Engineer: The target is a putative nucleotide-binding protein with a PIN domain, from Thermococcaceae. The site spans helices and neighboring loops, and the binder is a nanobody.

Target sequence: MKVFLDASFIIYLNVDLPEEDAEKIDALYKRLVENEELYTDPLVLDEVIYVLWKKYRIPYEETIDMLDDIIIPYVSVLPVGLMEYLKARQNILKYGLRPSDALHLAVIENSGIQAIVTEDCDFDDVPVKRIWI

Starting nanobody: EVQLVESGGGVVQPGGSLRLSCAASGFTLSRAINYWYRQAAGIERELIASIFNGGLVRYVDSVKGRFTISRDNSENTMYLQMNSLRAEDTGLYYCAARRRPAEESTGEKVDYWGQGTLVTVSS

Co-folded model of the target and the binder:
């Protein structure tokens, strides 16, 4: 099936976690790469680079290297344009999502994606399957 | 003290096989990205295979289908099975590792290097 990767999941792939959590995150990604069609968008990648610097002091260069090694070879990056904004404004009003999440939901809807991998329970209230550990 | 120690290199004829080992101490291999690099005489080291934290593997085109990277977490050891060896596979083989950053990083891709094991493919 088609699966969208949110920033929270990609961040957890790239930081040091307690062993049990790291194992679950790593196993989930391996299973997804082997069995599903994986997608994300440039705003997710933008958020990953920013948050890893802001919260973990990881240099941009290191995050870009990790994305190029682990994400880019396996995950299709979908464009975000006017059509996504027009859908996202409806998603904000209908579901009360943060603007970035509403844009991701718009990408999901416009691309026929069936699931999102995210820690964020706000996606439990929208018509997309949430996958988490 | 962190160490990576390669073994299993040797002389083999074209078409032959070798299995390289990389034993790690001082850190857990499965919590790092692990690599095999090789270096032929007079040229720069080149990445040939990677195994990521959860066991996802990646190869450069020149070794796909011939080389297999694997890891035994209980032995903290990584392996490179090399089949259908060719003369151009001759070189010094290094294992390498990059830990996941938990705090401030050096910005370098590889944190630890082994000393290398020599593979010679000759008729």
């Amino acid at each position: 099936m088609k699966v969208f990767l949110d920033a929270s999941f990609i961040i957890y792939l790239n930081v040091d976690l307690p062993e049990e959590d790291a194992e679950k995150i790593d196993a989930l990604y391996k299973r997804l790469v082997e069995n599903e069609e994986l997608y994300t968008d440039p705003l997710v990648l933008d958020e990953v680079i920013y948050v890893l610097w802001k919260k973990y002091r990881i240099p941009y260069e290191e995050t870009i290297d990790m994305l190029d090694d682990i994400i880019i070879p396996y995950v299709s990056v979908l464009p975000v344009g006017l059509m996504e904004y027009l859908k996202a404004r409806q998603n904000i009003l209908k579901y009360g999502l943060r603007p970035s999440d509403a844009l991701h939901l718009a990408v999901i809807e416009n691309s026929g994606i069936q699931a999102i991998v995210t820690e964020d329970c706000d996606f439990d209230d929208v018509p997309v399957k949430r996958i988490w550990i | 003290e962190v160490q990576l120690v390669e073994s299993g290199g040797g002389v083999v004829q074209p078409g032959g096989s070798l299995r390289l080992s990389c034993a790690a101490s001082g850190f857990t291999l499965s919590r790092a990205i692990n690599y095999w690099y090789r270096q032929a005489a007079g040229i720069e080291r080149e990445l040939i295979a990677s195994i990521f934290n959860g066991g996802l593997v990646r190869y450069v085109d020149s070794v796909k289908g011939r080389f297999t990277i694997s890891r035994d977490n209980s032995e903290n050891t990584m392996y490179l099975q090399m089949n259908s060896l060719r003369a151009e596979d001759t070189g010094l083989y290094y294992c390498a590792a990059r830990r996941r950053p938990a705090e401030e990083s050096t910005g370098e891709k590889v944190d630890y290097w082994g000393q290398g094991t020599l593979v010679t493919v000759s008729s």

How do they meet?

Analyst: The structures are modelled, and every effect on binding is an estimate untested by experiment. Numbering runs sequentially along each chain, without an antibody scheme. The binder's CDR1 loop reaches target Asp16, CDR2 lies against target Tyr29, Val33, Ile70 and Tyr74, and CDR3 meets target Asp16, Asp26 and Glu62, among others.

Engineer: What does Arg31Thr do in CDR1?

Analyst: Computed binding stays about the same. Arginine forms a salt bridge with target Asp16 and a hydrogen bond to the Leu17 backbone, while threonine has no steady contact. Those bonds appear dispensable, though a new contact between binder Lys109 and target Asp65 may compensate. The starting design stays.

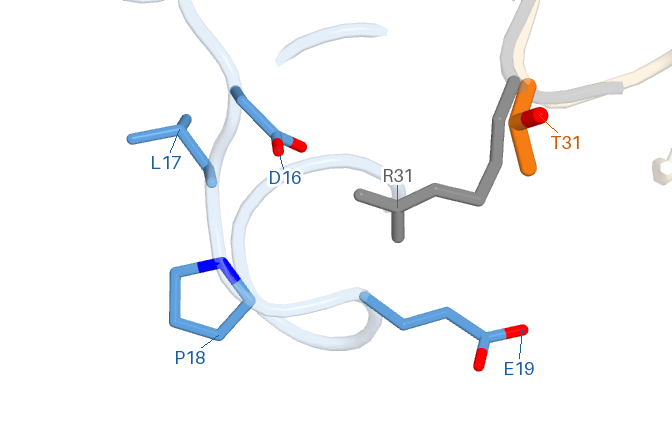
Arg31Thr near target Asp16 and Leu17, with the old side chain gray, the new one orange and target residues blue. Here and below, any dashes link polar atoms that lie close in one sampled model; a bond that most other predictions lack is treated as absent in the text.

Engineer: And Arg31Ile with Ala102Arg in CDR3?

Analyst: The modelled interaction is essentially unchanged, so neither is kept. Isoleucine loses the Arg31 contacts, while binder Arg102 forms a salt bridge with target Asp16, which alanine only grazes. The pair moves a bridge between loops without evident benefit.

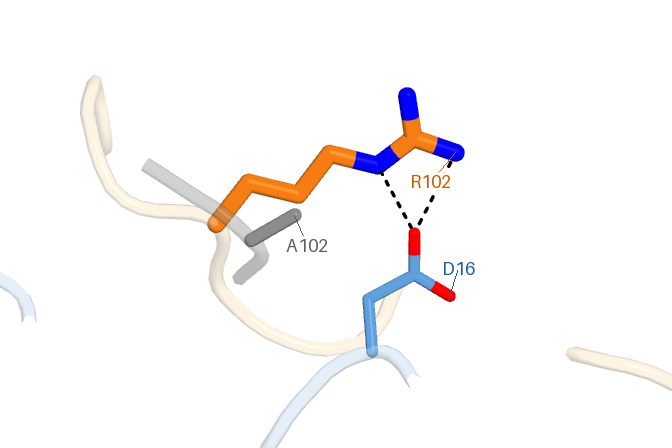
Ala102Arg beside target Asp16.

Engineer: What about Arg100Gly in CDR3?

Analyst: Computed binding goes down sharply. Arginine bonds to the target's Leu13 backbone, rests against Val15 and pairs with Asp26. The mutant cannot be placed reliably, plausibly because glycine has no side chain to do any of this and also loosens the loop.

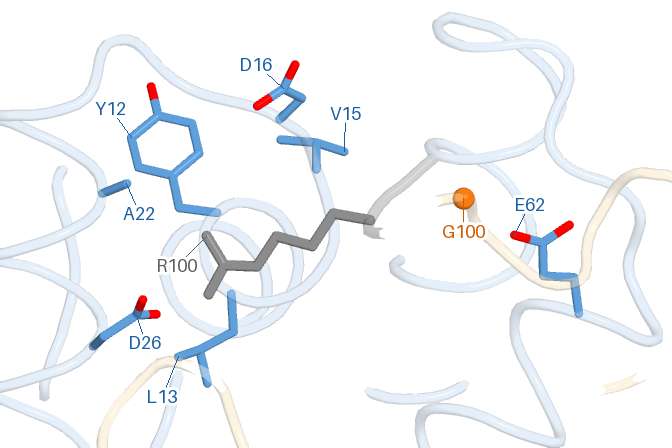
Arg100Gly laid onto the earlier pose, near target Leu13, Val15 and Asp26.

Engineer: How does Leu56Gln fare in CDR2?

Analyst: It is expected to hurt a great deal. Leucine sits against target Tyr29, Val33 and Tyr74, and the mutant has no dependable pose. A polar amide is probably a poor cover for that hydrophobic patch.

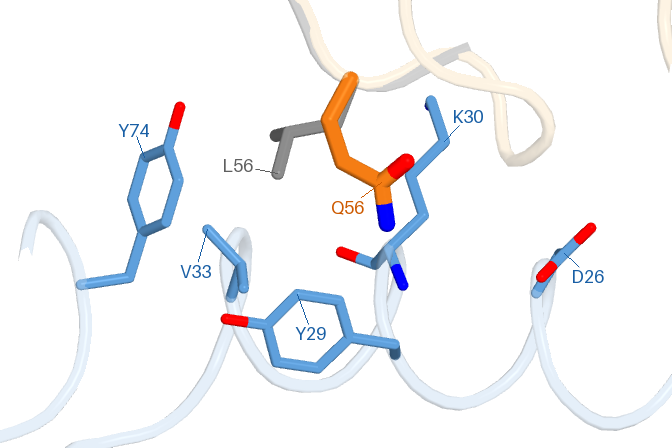
Leu56Gln overlaid on the earlier pose, with target Tyr29, Val33 and Tyr74.

Engineer: And next door, Gly55Val?

Analyst: The modelled interaction gets weaker. Glycine just brushes target Lys30, and with valine the binder's placement is uncertain. A branched side chain may crowd this spot or strain the loop's backbone.

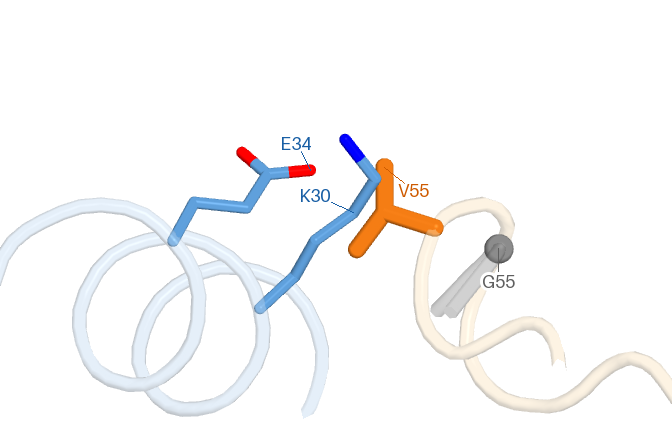
Gly55Val on the earlier pose, near target Lys30 and Glu34.

Engineer: What happens with Ala102Ser?

Analyst: Computed binding goes up, making this the best design so far. Like alanine, serine only grazes target Asp16, and it also brushes Tyr56, which explains little. The gain may be indirect: binder Phe52, Asn53 and Thr106 pick up contacts with target Tyr74, Leu13 and Arg57 respectively, while binder Leu56 leaves that tyrosine.

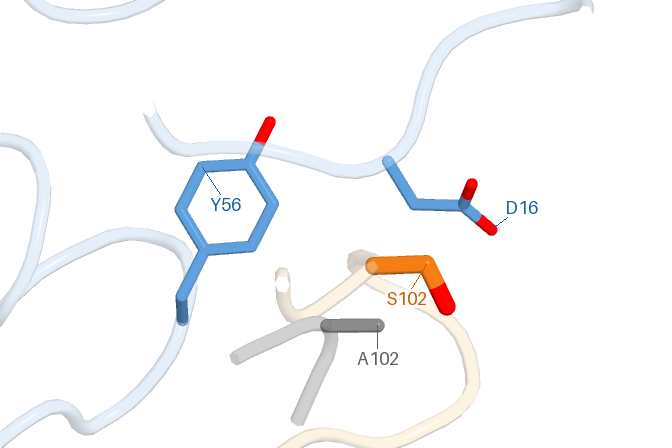
Ala102Ser beside target Asp16 and Tyr56.

Engineer: From there, what about Leu56Asp with Ser102Asn?

Analyst: This mutant is expected to be a far weaker binder. It has no reliable pose, whereas Leu56 rests on target Tyr29, Lys30 and Val33 before the change. Burying a carboxylate there is probably costly, in line with the glutamine result, but replacing the lightly engaged Ser102 may contribute.

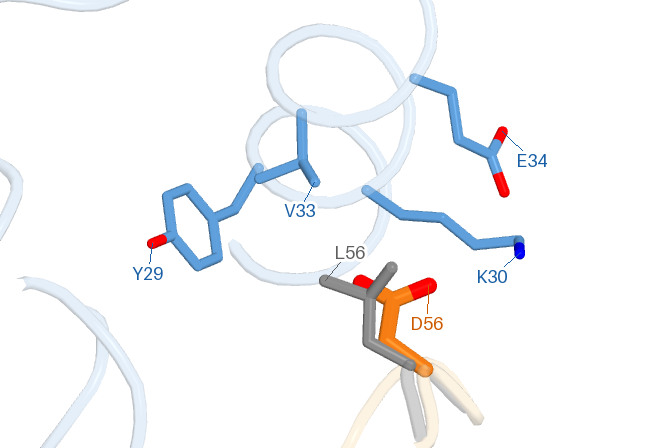
Leu56Asp superimposed on the earlier pose, with target Tyr29, Lys30 and Val33.

Engineer: What does Asp111Val do in CDR3?

Analyst: It is expected to help, and it joins Ser102 in the best design so far. Aspartate puts a negative charge near target Glu62, while valine is neutral and touches it only lightly. Relief of repulsion is the likely reason. Binder Ser50 also replaces Tyr35 as a hydrogen-bond partner of target Asp69.

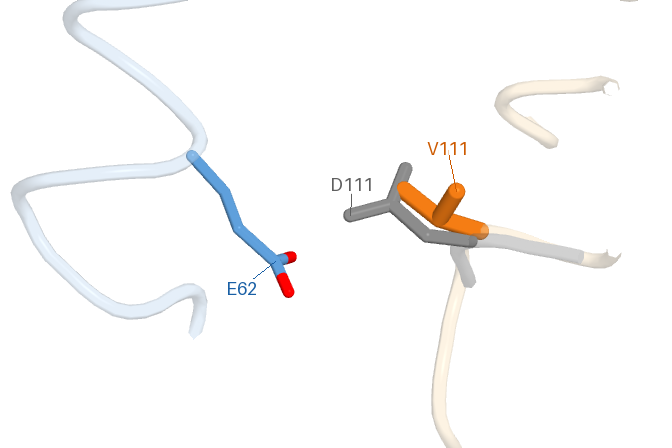
Asp111Val beside target Glu62.

Engineer: How about Ser30Asp in CDR1 with Gly54Ala in CDR2?

Analyst: Computed binding falls steeply. Position 30 has no steady contact either way. Gly54 skims target Asp26 and Lys30, whereas alanine presses on Asp26. Binder Phe52 shifts from target Tyr74 toward Leu13 and Asp26, and binder Asn53 loses its bond to the target's Leu13 backbone. The added methyl may displace CDR2, though extra negative charge near an acidic site could also matter.

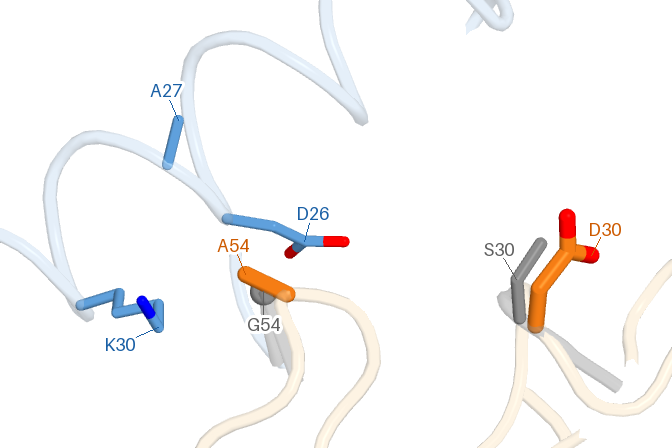
Gly54Ala and Ser30Asp, with target Asp26 and Lys30.

Engineer: And Val110Thr in CDR3?

Analyst: It makes no appreciable difference to computed binding and is not kept. Valine's contact with target Ile58 gives way to a hydrogen bond with Glu62, and binder Arg98 comes off target Met66. The new bond may simply offset the lost packing.

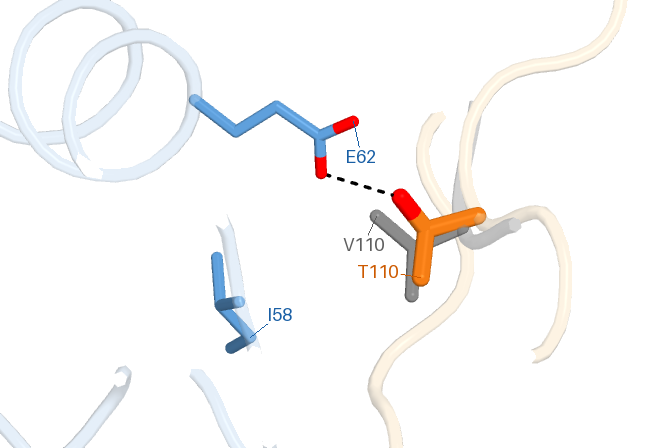
Val110Thr near target Ile58 and Glu62.

Engineer: What comes of Arg31Ala with Tyr35Lys, both in CDR1?

Analyst: The pair is expected to hurt. Lysine forms a salt bridge with target Asp69, which tyrosine hardly reaches, but alanine loses the bonds to target Asp16 and Leu17. Binder Arg98 also leaves target Met66. Since earlier mutants tolerate losing Arg31, lysine is the likelier cause, though no mutant isolates it.

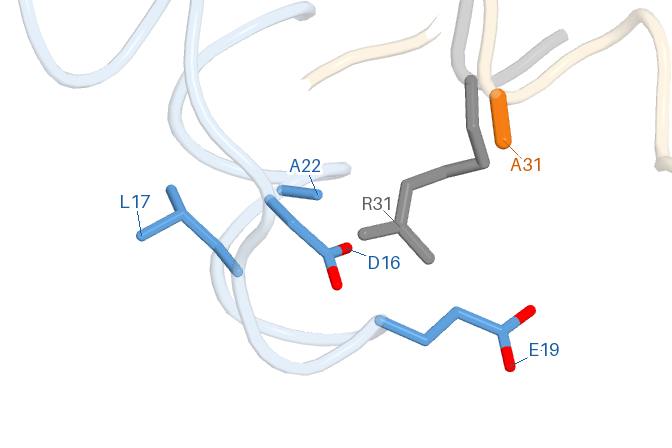
Arg31Ala near target Asp16, Leu17 and Glu19.

Engineer: What about Arg100Asn with Pro101Val?

Analyst: The modelled interaction gets much weaker. Asparagine still touches target Asn14 and Val15 but loses the salt bridge to Asp26. Valine keeps proline's backbone bond to target Asp16 and its contacts with Tyr56 and Ile58, and adds a backbone bond to Asn14. That points toward the missing arginine, consistent with Arg100Gly.

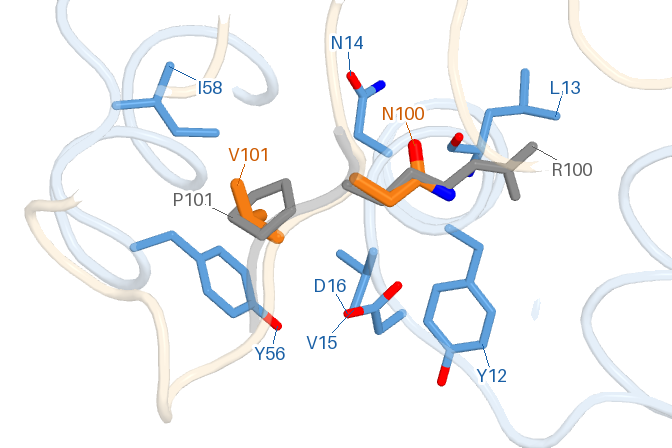
Pro101Val and Arg100Asn among target Asn14, Val15, Asp16, Tyr56 and Ile58.

Engineer: And Pro101Ala with Thr106Pro, also in CDR3?

Analyst: This is expected to be a stronger binder, and both changes enter the best design so far. Ala101 keeps the backbone bond to target Asp16 and adds one to Asn14, plausibly through the amide hydrogen that proline lacks. Position 106 moves from target Arg57 to Tyr56, and binder Arg100 gains bonds to the target backbone at Tyr12 and Val15. The loop seems better seated, but neither change can take the credit alone.

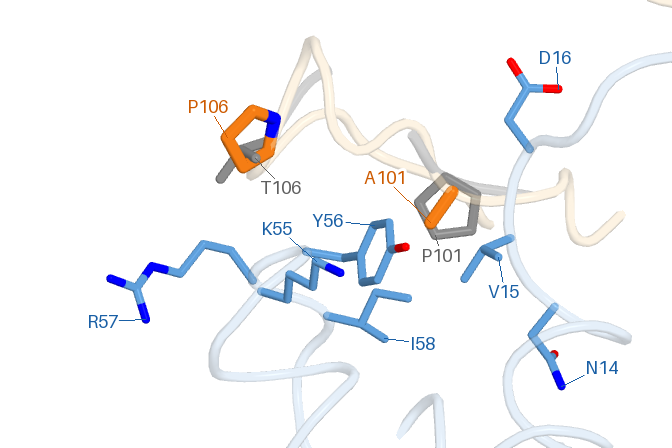
Pro101Ala and Thr106Pro with target Asn14, Asp16, Tyr56 and Arg57.

Engineer: How does Arg100Trp compare?

Analyst: Computed binding goes far down. Tryptophan still lies against target Asn14 and Val15, but the Asp26 salt bridge and the bonds to the Tyr12 and Val15 backbone disappear. Bulk apparently cannot replace arginine's charged, hydrogen-donating tip.

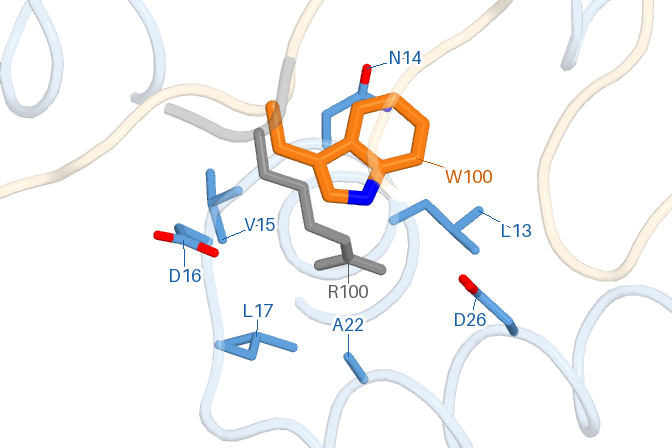
Arg100Trp near target Asn14, Val15 and Asp26.

Engineer: What does Gly107Ser do in the same loop?

Analyst: It weakens the modelled interaction. Glycine makes a backbone-to-backbone hydrogen bond with target Tyr56, while serine holds no steady contact. Binder Arg100 also trades its bond to target Val15 for one to Leu13 and loses some packing. The loop may need a backbone shape that glycine adopts more easily.

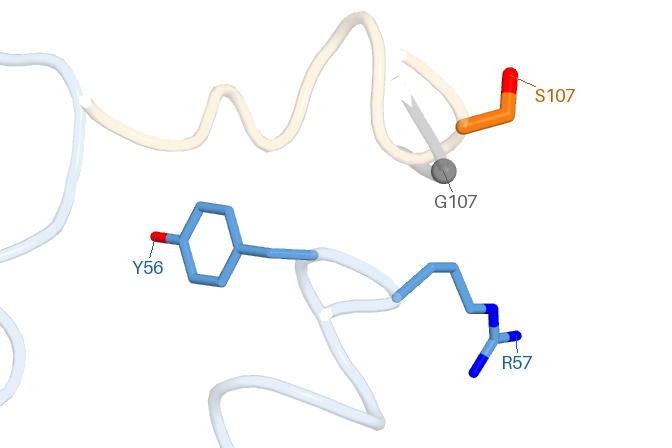
Gly107Ser beside target Tyr56 and Arg57.

Engineer: And Leu56Lys, back in CDR2?

Analyst: Computed binding goes down. Lysine keeps target Val33 and reaches Tyr74, but gives up leucine's contacts with Tyr29 and Lys30. Binder Phe52 and Asn53 lose packing too. Lysine's long hydrocarbon stem may partly imitate leucine, which could explain a milder loss than with glutamine, although the surrounding designs differ.

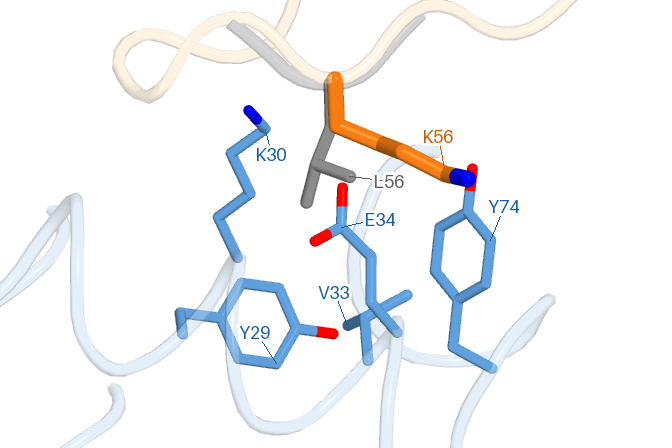
Leu56Lys with target Tyr29, Lys30, Val33 and Tyr74.

Engineer: What about Val111Leu?

Analyst: Computed binding holds roughly level, so valine stays. In this design valine rests against target Glu62, while leucine only skims it. Binder Arg98 gains a salt bridge to that glutamate but loses a bond to target Asn14. Avoiding negative charge at position 111 seems to matter more than exact size.

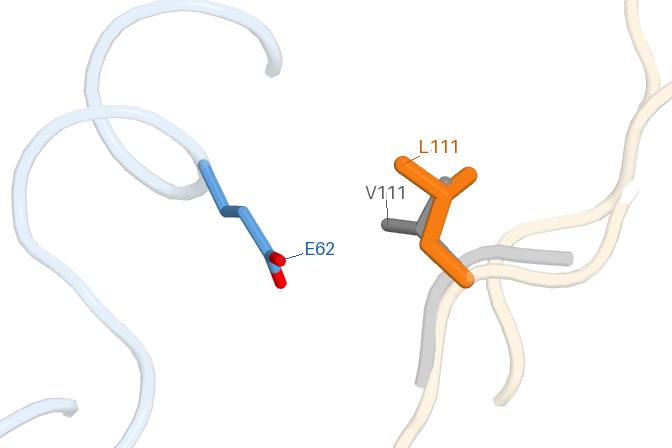
Val111Leu beside target Glu62.

Engineer: And Arg31Asn with Arg100Asn?

Analyst: Together they are expected to hurt badly. Before the change, Arg31 pairs with target Glu19 and Arg100 with target Asp26; afterward, no trustworthy pose emerges. The earlier single changes suggest that losing Arg100 does most of the damage.

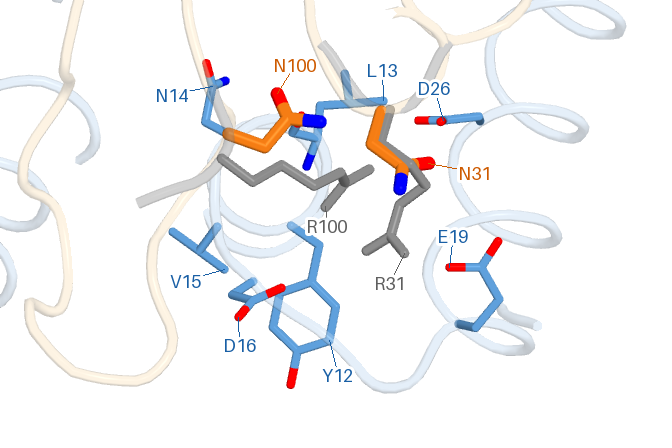
Arg100Asn and Arg31Asn laid onto the earlier pose, with target Val15, Glu19 and Asp26.

Engineer: Which design comes out best overall?

Analyst: The one carrying Pro101Ala, Ala102Ser, Thr106Pro and Asp111Val. It is expected to be a far stronger binder than the start, and its interface is predicted with confidence.

Final sequence: EVQLVESGGGVVQPGGSLRLSCAASGFTLSRAINYWYRQAAGIERELIASIFNGGLVRYVDSVKGRFTISRDNSENTMYLQMNSLRAEDTGLYYCAARRRASEESPGEKVVYWGQGTLVTVSS

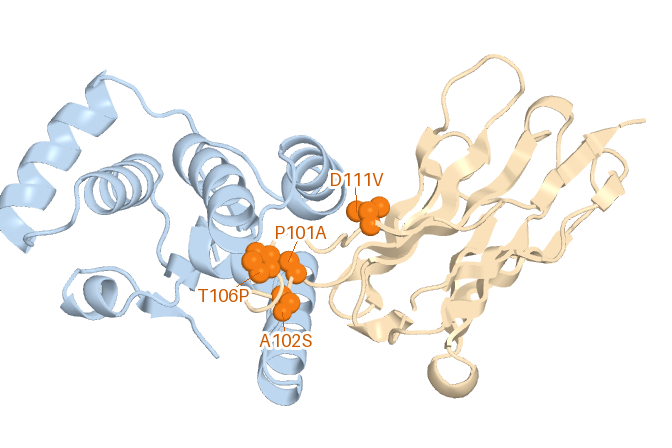
The whole final complex, with the target pale blue, the binder pale orange and side chains that differ from the start as orange spheres.

Engineer: So what does this target want from a binder?

Analyst: The predictions favor two anchors. One is arginine at binder position 100, pairing with target Asp26 and bonding to the nearby backbone. The other is a hydrophobic side chain, here leucine, at binder position 56, against target Tyr29, Lys30 and Val33. Around them, binder Phe52 covers target Ile70 and Tyr74, while binder Ser50 and Arg58 engage target Asp69.

In CDR3, they favor Ala101 together with Pro106, serine at 102, glycine at 107 for its backbone bond, and neutral valine or leucine at 111. Binder positions 31 and 110 tolerate some variation.

They argue against replacing Arg100, putting polar or charged groups at binder position 56, placing an acid beside target Glu62, and enlarging binder Gly55, Gly107 or possibly Gly54. An added salt bridge is no guarantee of better computed binding.